Study guide: a nanobody against the Tlde1 domain-containing protein

Target, Tlde1 domain-containing protein, numbered from the first residue shown: MAWEYDQSSGVIRLNGAYMGQGYAGTGGGRDNPDMEDREDVGPILRGTYDIGTSYRHSSLGPAVMNLDPVGHNAHGRTLFRIHGNNARDDASEGCIVLPPNVRRLIAGSADRRLEVVR
Starting nanobody, the first incumbent, numbered sequentially in the same way: QVQLQESGGGLVQAGGSLRLSCAASGNINSIVFSGWYRQAPGKEREFVASIFDDGTIYYADSVKGRFTISRDNAKNTVYLQMNSLKPEDTAVYYCAVVFRSPYYPGGLVLYWGQGTQVTVSS

Co-folded model of the target and the binder:
Amino acid sequence: MAWEYDQSSGVIRLNGAYMGQGYAGTGGGRDNPDMEDREDVGPILRGTYDIGTSYRHSSLGPAVMNLDPVGHNAHGRTLFRIHGNNARDDASEGCIVLPPNVRRLIAGSADRRLEVVR
Amino acid sequence: QVQLQESGGGLVQAGGSLRLSCAASGNINSIVFSGWYRQAPGKEREFVASIFDDGTIYYADSVKGRFTISRDNAKNTVYLQMNSLKPEDTAVYYCAVVFRSPYYPGGLVLYWGQGTQVTVSS
């Protein structure tokens, strides 16, 4: 079993258990599954992703993880990541924003599969 | 390998208080998350409260200000103090913990308790 992210609620689960909450997307696309096909606005698309290894990103900060589609092409949208928030609470144009303790938990996990669900 | 023992449930009048305990035993060396969840009849299991190993705490909106999660590291026990109880709090309460696996570096293992009944009468 693996990690599950809910597009609407921003909830992240491990084996069905709530572990934390964040958001994905911007403006009217924030946490809006109906806009998942809108590049740079809607949340990360439903589907299966591989969670990359954690790294420090020059602009996104610590505990960043790339998300690579499995069995789909994300409607051509690319460069999805899990990363941290900014002071304005507007750090996502589609990537999953999560709190630092939740990102650290995912980063330390051997479970490297993420299911994005409606 | 790890066992969770919940206690402290029971029947209480509305407005009353209960304190739930969840004691973890066995080969315990790396608890990274502890949480309380509840399930009322005919409903899905819902999140109540959690505490991470760095001390960060989260509550469901429905319990904020009434419930307090805490942990005693010396006893490997997590608590849920429930005050101002309402009939809608009636449920089976479950603790869950996430451990780092001793066999698989970076592996996380989720354990559930068997549950303790809380019944709040009006």

All structures and outcomes below were computed from modelled interfaces; none was measured by experiment.

1. Trial 1 makes one edit in CDR1 of the starting nanobody, V32I. What does one extra carbon do at this position?
Result: The edit is predicted to be neutral, and the incumbent stays as it was. Val32 only grazes the target's Leu105, while Ile32 rests against it properly. Both side chains are greasy and similar in size, so the extra contact is probably too small to matter.

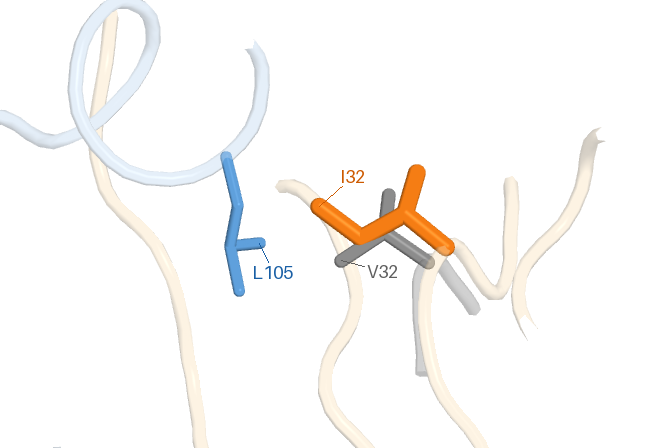
Close-up of V32I, with the old side chain in gray, the new one in orange and the target's Leu105 in blue. Only one of the repeated predictions is pictured each time, with dashes for its possible hydrogen bonds; the description keeps to bonds found in a majority of the models.

2. Trial 2 edits CDR3 with G107K, putting a long, positively charged side chain where there was none. How does the target respond?
Result: Predicted affinity is higher, so Lys107 joins the incumbent. Gly107 had only a marginal contact with the target's Ala110. Lys107 reaches the target's Asp111 and forms a salt bridge with it. The attraction between opposite charges is a likely reason for the gain.

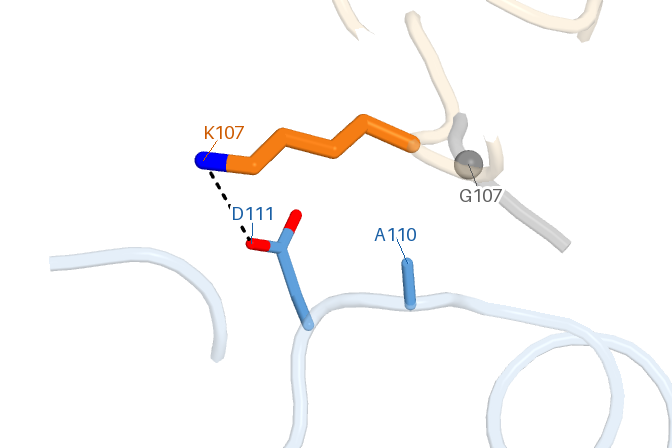
Close-up of G107K with the target's Ala110 and Asp111.

3. Trial 3 stays in CDR3 with Y103E, trading a large aromatic ring for a negative charge. Does the interface notice?
Result: The edit is predicted to be harmless, neither gaining nor losing, and it is not carried forward. Tyr103 has no steady contact with the target, and neither does Glu103. A side chain that stays clear of the partner probably has little influence on binding.

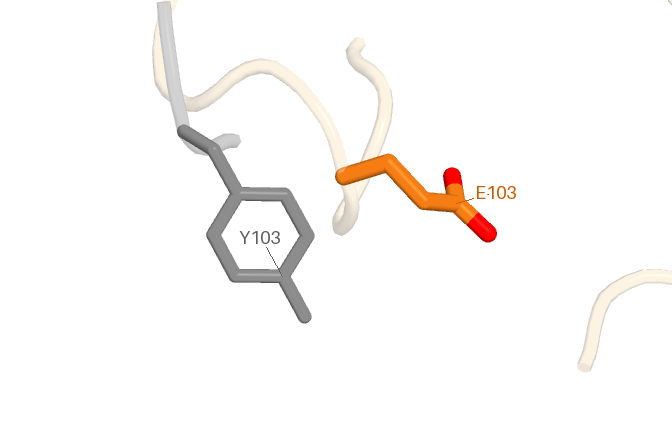
Close-up of Y103E, the old binder laid onto the new pose, with no target residue close enough to be drawn.

4. Trial 4 makes two CDR3 edits together, R100L and L110Q. One removes a charge, and the other replaces a greasy side chain with a polar one. What happens to the pair?
Result: This variant is a much poorer predicted binder, and the incumbent stands. Arg100 had only a slight contact with the target's Gly108, and Leu100 has none. Leu110 lay against the target's Ala17 and Met19, whereas Gln110 makes only marginal contacts with Leu14, Asn15 and Ala17. The whole pose also shifts: the binder's Tyr37 gains a hydrogen bond to the backbone of Tyr18, but Phe33 loses Leu105. Weaker greasy contact at 110 may contribute, though the trial cannot separate the edits.

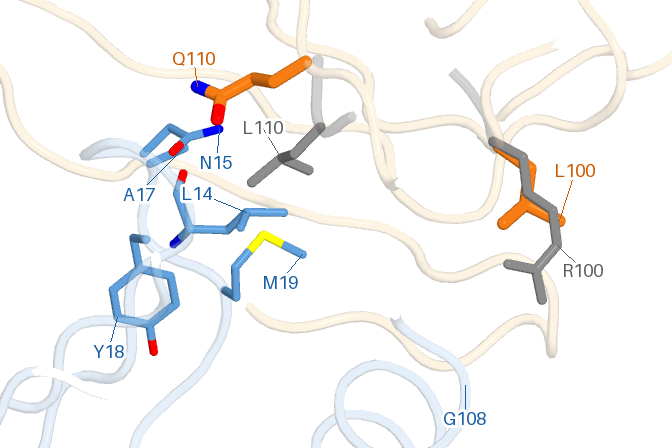
Close-up of R100L and L110Q with the target's Leu14, Asn15, Ala17, Tyr18, Met19 and Gly108.

5. Trial 5 pairs Y58N in CDR2 with F99A in CDR3, so two aromatic rings give way to smaller side chains. Is that a loss?
Result: Predicted affinity rises, and both edits enter the incumbent. Tyr58 had rested against the target's Pro100 and Asn101, and Asn58 touches nothing steadily. Residue 99 makes no steady contact before or after. The pose shifts again: Phe33 reaches Met19, and Tyr37 meets Ala17 and hydrogen-bonds to the backbone of Tyr18, while Thr56 loses its hydrogen bond to Arg104. With contacts both won and lost, the gain has no clear explanation, and neither edit can claim it.

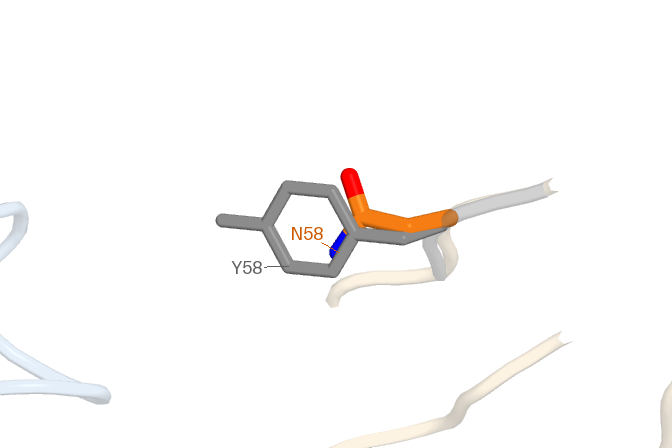
Close-up of Y58N, the old binder laid onto the new pose, with no target residue close enough to be drawn.

6. Trial 6 edits two neighbors in CDR2, F52Y and D53Y. The first adds a hydroxyl group, and the second swaps a negative charge for an aromatic ring. Do they help?
Result: Together they are predicted to be neutral, so the incumbent is unchanged. Tyr52 keeps Phe52's contacts with the target's Asn101, Val102 and Leu105 and adds a hydrogen bond to the backbone of Met19. Asp53 gives up a salt bridge with Arg104, and Tyr53 lies against Asn101 and Arg104 instead. The new contacts may roughly offset the lost one.

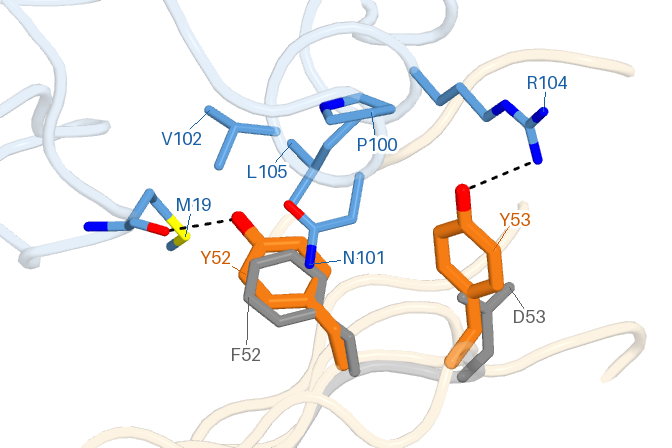
Close-up of F52Y and D53Y with the target's Met19, Pro100, Asn101, Val102, Arg104 and Leu105.

7. Trial 7 combines F52L in CDR2 with L108K and L110G in CDR3. One greasy side chain shrinks, one becomes charged and one disappears. Can the interface absorb all three?
Result: The combination is predicted to be strongly deleterious, and it is dropped. In the incumbent, Phe52 touches Asn101, Val102 and Leu105; Leu108 touches Leu105 and Gly108 and pairs by backbone hydrogen bonds with Gly108 and Ala110; and Leu110 touches Leu14 and Met19. The model does not place the variant reliably, so its new contacts cannot be read. Losing greasy surface at several points is a plausible cause, but no single edit can be blamed.

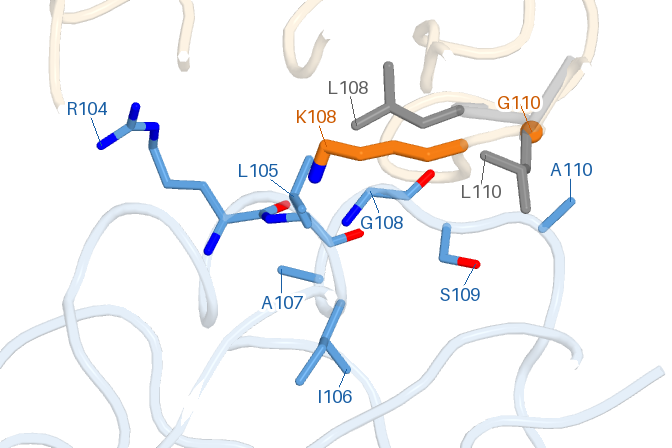
Close-up of L108K and L110G, the variant laid onto the earlier design's pose, with the target's Arg104, Leu105, Ile106, Ala107, Gly108, Ser109 and Ala110.

8. Trial 8 pairs D53N in CDR2 with G106N in CDR3. The first removes a negative charge while keeping a similar shape. Does the loss of that charge show?
Result: Predicted affinity is essentially unchanged, and the incumbent stays. Asp53's salt bridge with the target's Arg104 disappears, and Asn53 makes no steady contact. Residue 106 has only a faint contact with Gly108 either way. The neighboring Asp54 also pairs with Arg104, which may be why the loss is tolerated.

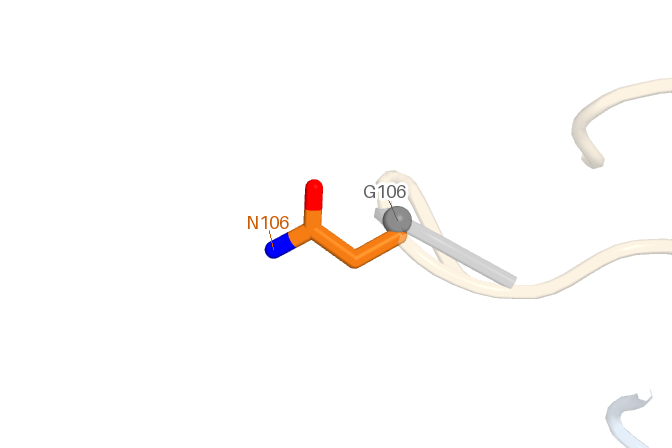
Close-up of G106N, with no target residue close enough to be drawn.

9. Trial 9 tests D53S, G106E and L108I together. The last only rearranges a greasy side chain. Is the set as mild as it looks?
Result: No; the trio is a far poorer predicted binder, and none of it is kept. Ser53 lacks Asp53's salt bridge with Arg104, and Glu106, like Gly106, only brushes Gly108. Ile108 keeps the contacts with Leu105 and Gly108 and adds Ser109, but loses the backbone hydrogen bond with Ala110. That loss may matter, yet the contacts do not fully explain so large a drop, and the edits are not separated.

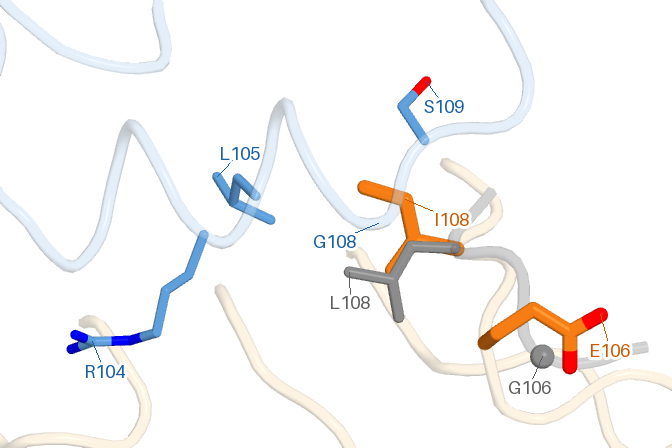
Close-up of G106E and L108I with the target's Arg104, Leu105, Gly108 and Ser109.

10. Trial 10 joins F33Y in CDR1 to V98W in CDR3, adding a hydroxyl group at one site and a much larger ring at the other. Does more bulk bring more binding?
Result: Predicted affinity falls, and the incumbent holds. Phe33 touches the target's Met19 and Leu105, but Tyr33 keeps only Leu105. Trp98 retains Val98's contacts with those same two residues and adds Trp3, Leu14 and Ser109. Meanwhile Leu108 loses its backbone hydrogen bond with Ala110. The larger side chain may disturb its surroundings, but the pair leaves this unproven.

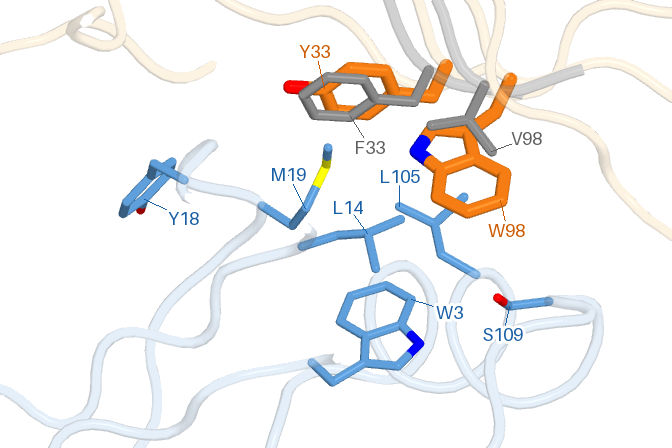
Close-up of F33Y and V98W with the target's Trp3, Leu14, Tyr18, Met19, Leu105 and Ser109.

11. Trial 11 makes three edits: N29L and V32N in CDR1, and P105G in CDR3. What does this mixture do?
Result: The trio is predicted to be beneficial, and all three edits are carried forward. Residues 29 and 105 make no steady contact before or after. Val32 rested against the target's Leu105, which Asn32 only skims, and Leu110 loses Met19. On contacts alone the interface looks slightly poorer, so the reason for the gain remains open, as does the share of each edit.

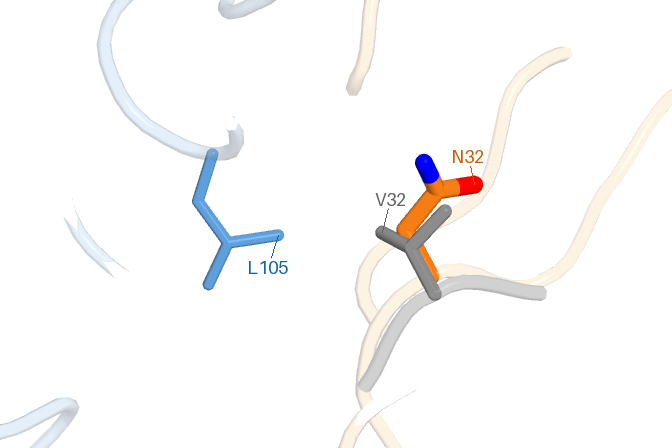
Close-up of V32N with the target's Leu105.

12. Trial 12 makes a single CDR3 edit, L108P. How much depends on leucine here?
Result: A great deal, it seems: the edit is predicted to be severely harmful, and it is rejected. Leu108 touches the target's Leu105 and Gly108 and forms backbone hydrogen bonds with Gly108 and Ala110. Pro108 keeps only the contact with Gly108, and Phe52 also loses Leu105. Losing the backbone bonds and greasy contact together is the likely cause, and here one edit alone is responsible.

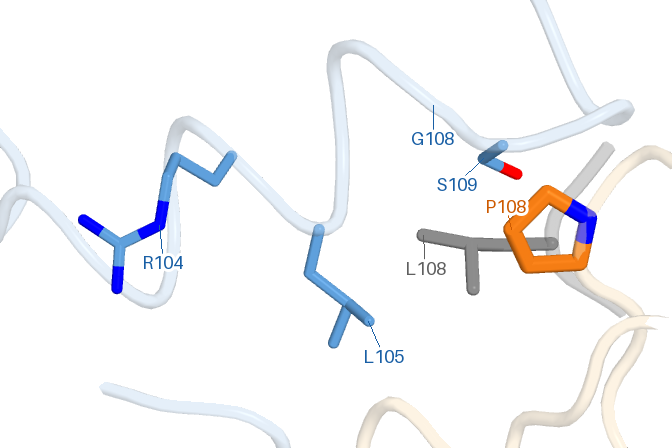
Close-up of L108P with the target's Arg104, Leu105, Gly108 and Ser109.

13. Trial 13 edits CDR3 with Y104T, replacing an aromatic ring with a small polar side chain. Is the ring needed?
Result: Apparently not, since the edit is predicted to be harmless, though it brings no gain and the incumbent stays. Tyr104 touched the target's Ala110 in the starting design, but in the incumbent it has no steady contact. Thr104 has none either, which fits the flat outcome.

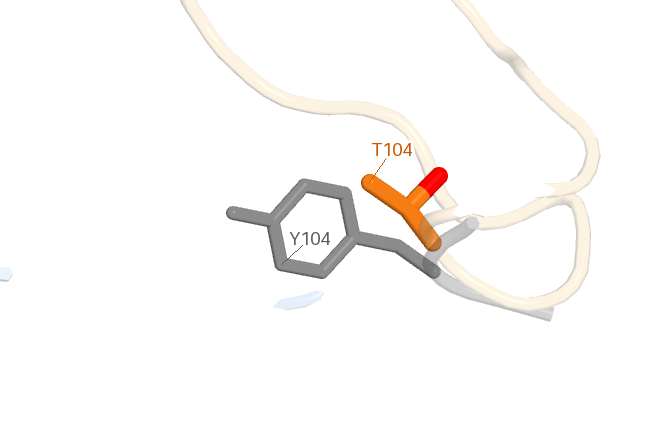
Close-up of Y104T, with no target residue close enough to be drawn.

14. Trial 14 puts isoleucine at two sites, F33I in CDR1 and V98I in CDR3. Both stay greasy; is that enough?
Result: The pair is a poorer predicted binder, and the incumbent remains. Ile33 and Ile98 each still touch the target's Met19 and Leu105, as Phe33 and Val98 did. Around them, Asn32 gains Leu105 while Phe52 loses it. The changed sizes may fit together less well, but the contacts give only a partial account.

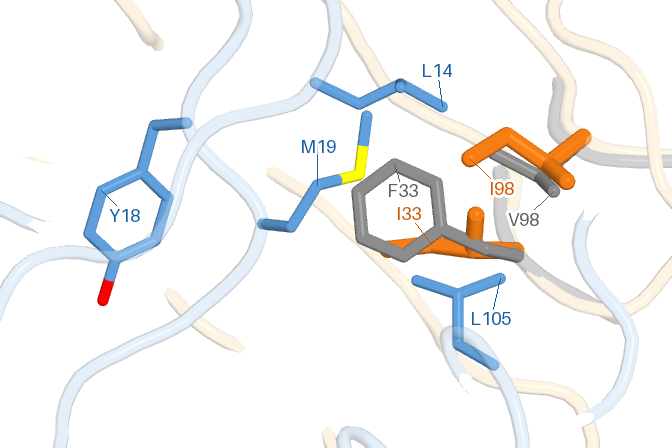
Close-up of F33I and V98I with the target's Leu14, Tyr18, Met19 and Leu105.

15. Trial 15 combines F52R in CDR2 with K107R and L110F in CDR3. Can added charge and a larger ring improve matters?
Result: Predicted affinity is lower, and the three edits are discarded. Arg52 hydrogen-bonds to the backbone of the target's Met19 and keeps Asn101, but gives up Val102 and Leu105. Arg107 gains Ser109, yet sits near Arg112, which has the same charge. Phe110 keeps Leu14 and adds Asn15 and Ala17, while Val98 loses Met19. Repulsion between like charges may contribute, though the blame cannot be divided.

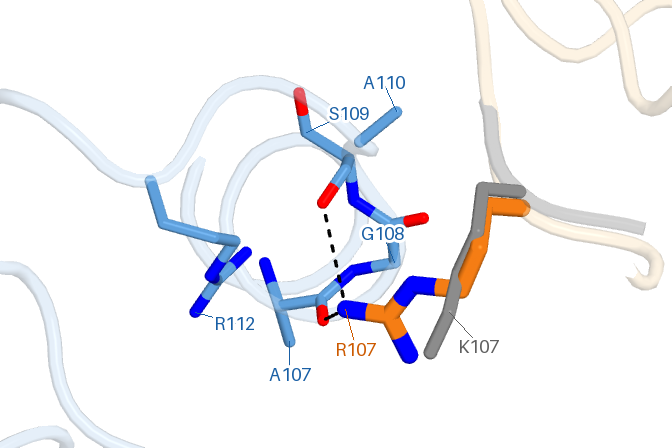
Close-up of K107R with the target's Ala107, Gly108, Ser109, Ala110 and Arg112.

16. Trial 16 makes one CDR1 edit, F33M, exchanging an aromatic ring for a flexible greasy chain. Must residue 33 be aromatic?
Result: The edit is predicted to be neutral, so the incumbent is kept. Met33 touches the target's Met19 and Leu105 just as Phe33 did, and Leu110 regains Met19. Methionine is also large and greasy, which probably lets it stand in for the ring.

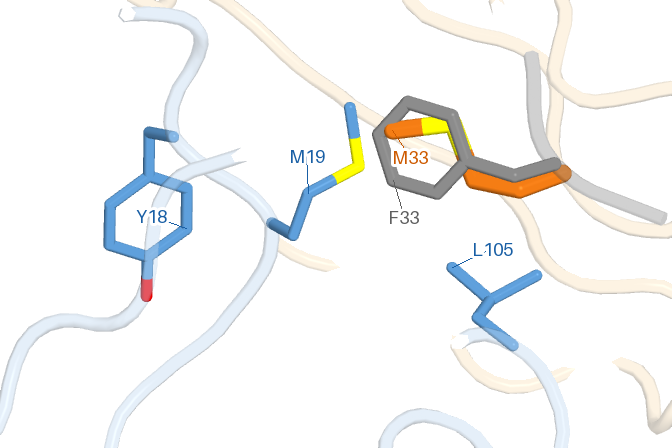
Close-up of F33M with the target's Tyr18, Met19 and Leu105.

17. Trial 17 makes three edits, F33L in CDR1 with F52L and D54E in CDR2. Two rings become leucines, and an acid grows longer. Does like replace like?
Result: Not here; the set is predicted to be harmful, and the incumbent stands. Leu33 keeps Met19 and Leu105, but Leu52 keeps only Asn101, losing Val102 and Leu105. Asp54's salt bridge with Arg104 gives way to Glu54's hydrogen bond to Asn101. Leu110 gains Met19. The lost charge pairing may weigh most, but the trial does not isolate it.

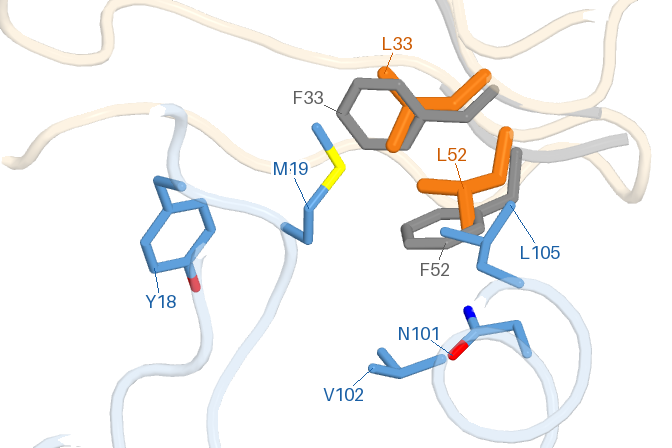
Close-up of F33L and F52L with the target's Tyr18, Met19, Asn101, Val102 and Leu105.

The overall best is the incumbent from trial 11, which carries G107K, Y58N, F99A, N29L, V32N and P105G. It is a far better predicted binder than the starting design, and its modelled interface is confident.

Final design: QVQLQESGGGLVQAGGSLRLSCAASGNILSINFSGWYRQAPGKEREFVASIFDDGTINYADSVKGRFTISRDNAKNTVYLQMNSLKPEDTAVYYCAVVARSPYYGGKLVLYWGQGTQVTVSS

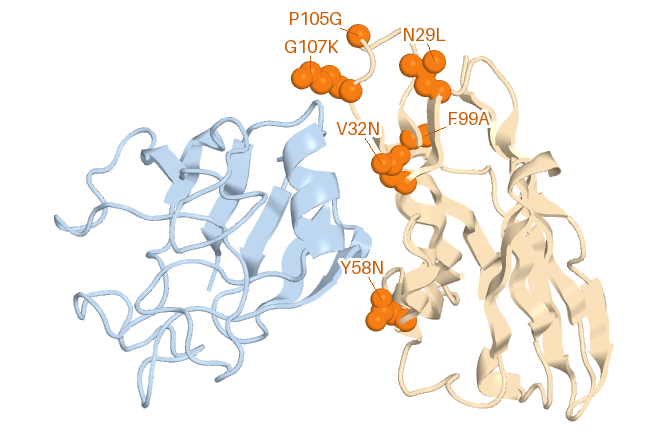
The whole final complex, with the target in pale blue, the binder in pale orange and the side chains that differ from the start as orange spheres.

What does this target want from a binder? The predictions favor a greasy center with charge at its edges. Binder residue 108 is the clearest case: leucine meets Leu105 and Gly108 while its backbone bonds to Gly108 and Ala110. Proline alone is severely harmful there, and lysine and isoleucine appear only in sets that do far worse. Position 33 favors a large greasy side chain facing Met19 and Leu105. Phenylalanine and methionine rank alike, while tyrosine, isoleucine and leucine appear only in poorer combinations. Position 52 seems to favor an aromatic ring against Asn101, Val102 and Leu105, since tyrosine is tolerated but leucine and arginine occur in losing sets. Valine at 98 and leucine at 110 look worth keeping, though their replacements were never tested alone.

For charge, Asp54 facing Arg104 seems worth preserving, whereas Asp53 looks dispensable in two of its three trials. Lysine at 107 helps by itself, first through Asp111, although the final model shows it against Ala110 instead. Positions 103 and 104 tolerate change, and the gains involving 29, 32, 58, 99 and 105 belong to groups of edits. What the predictions advise against is proline at 108, and, with less certainty, charge at 108 or 52 and lost greasy surface at 110.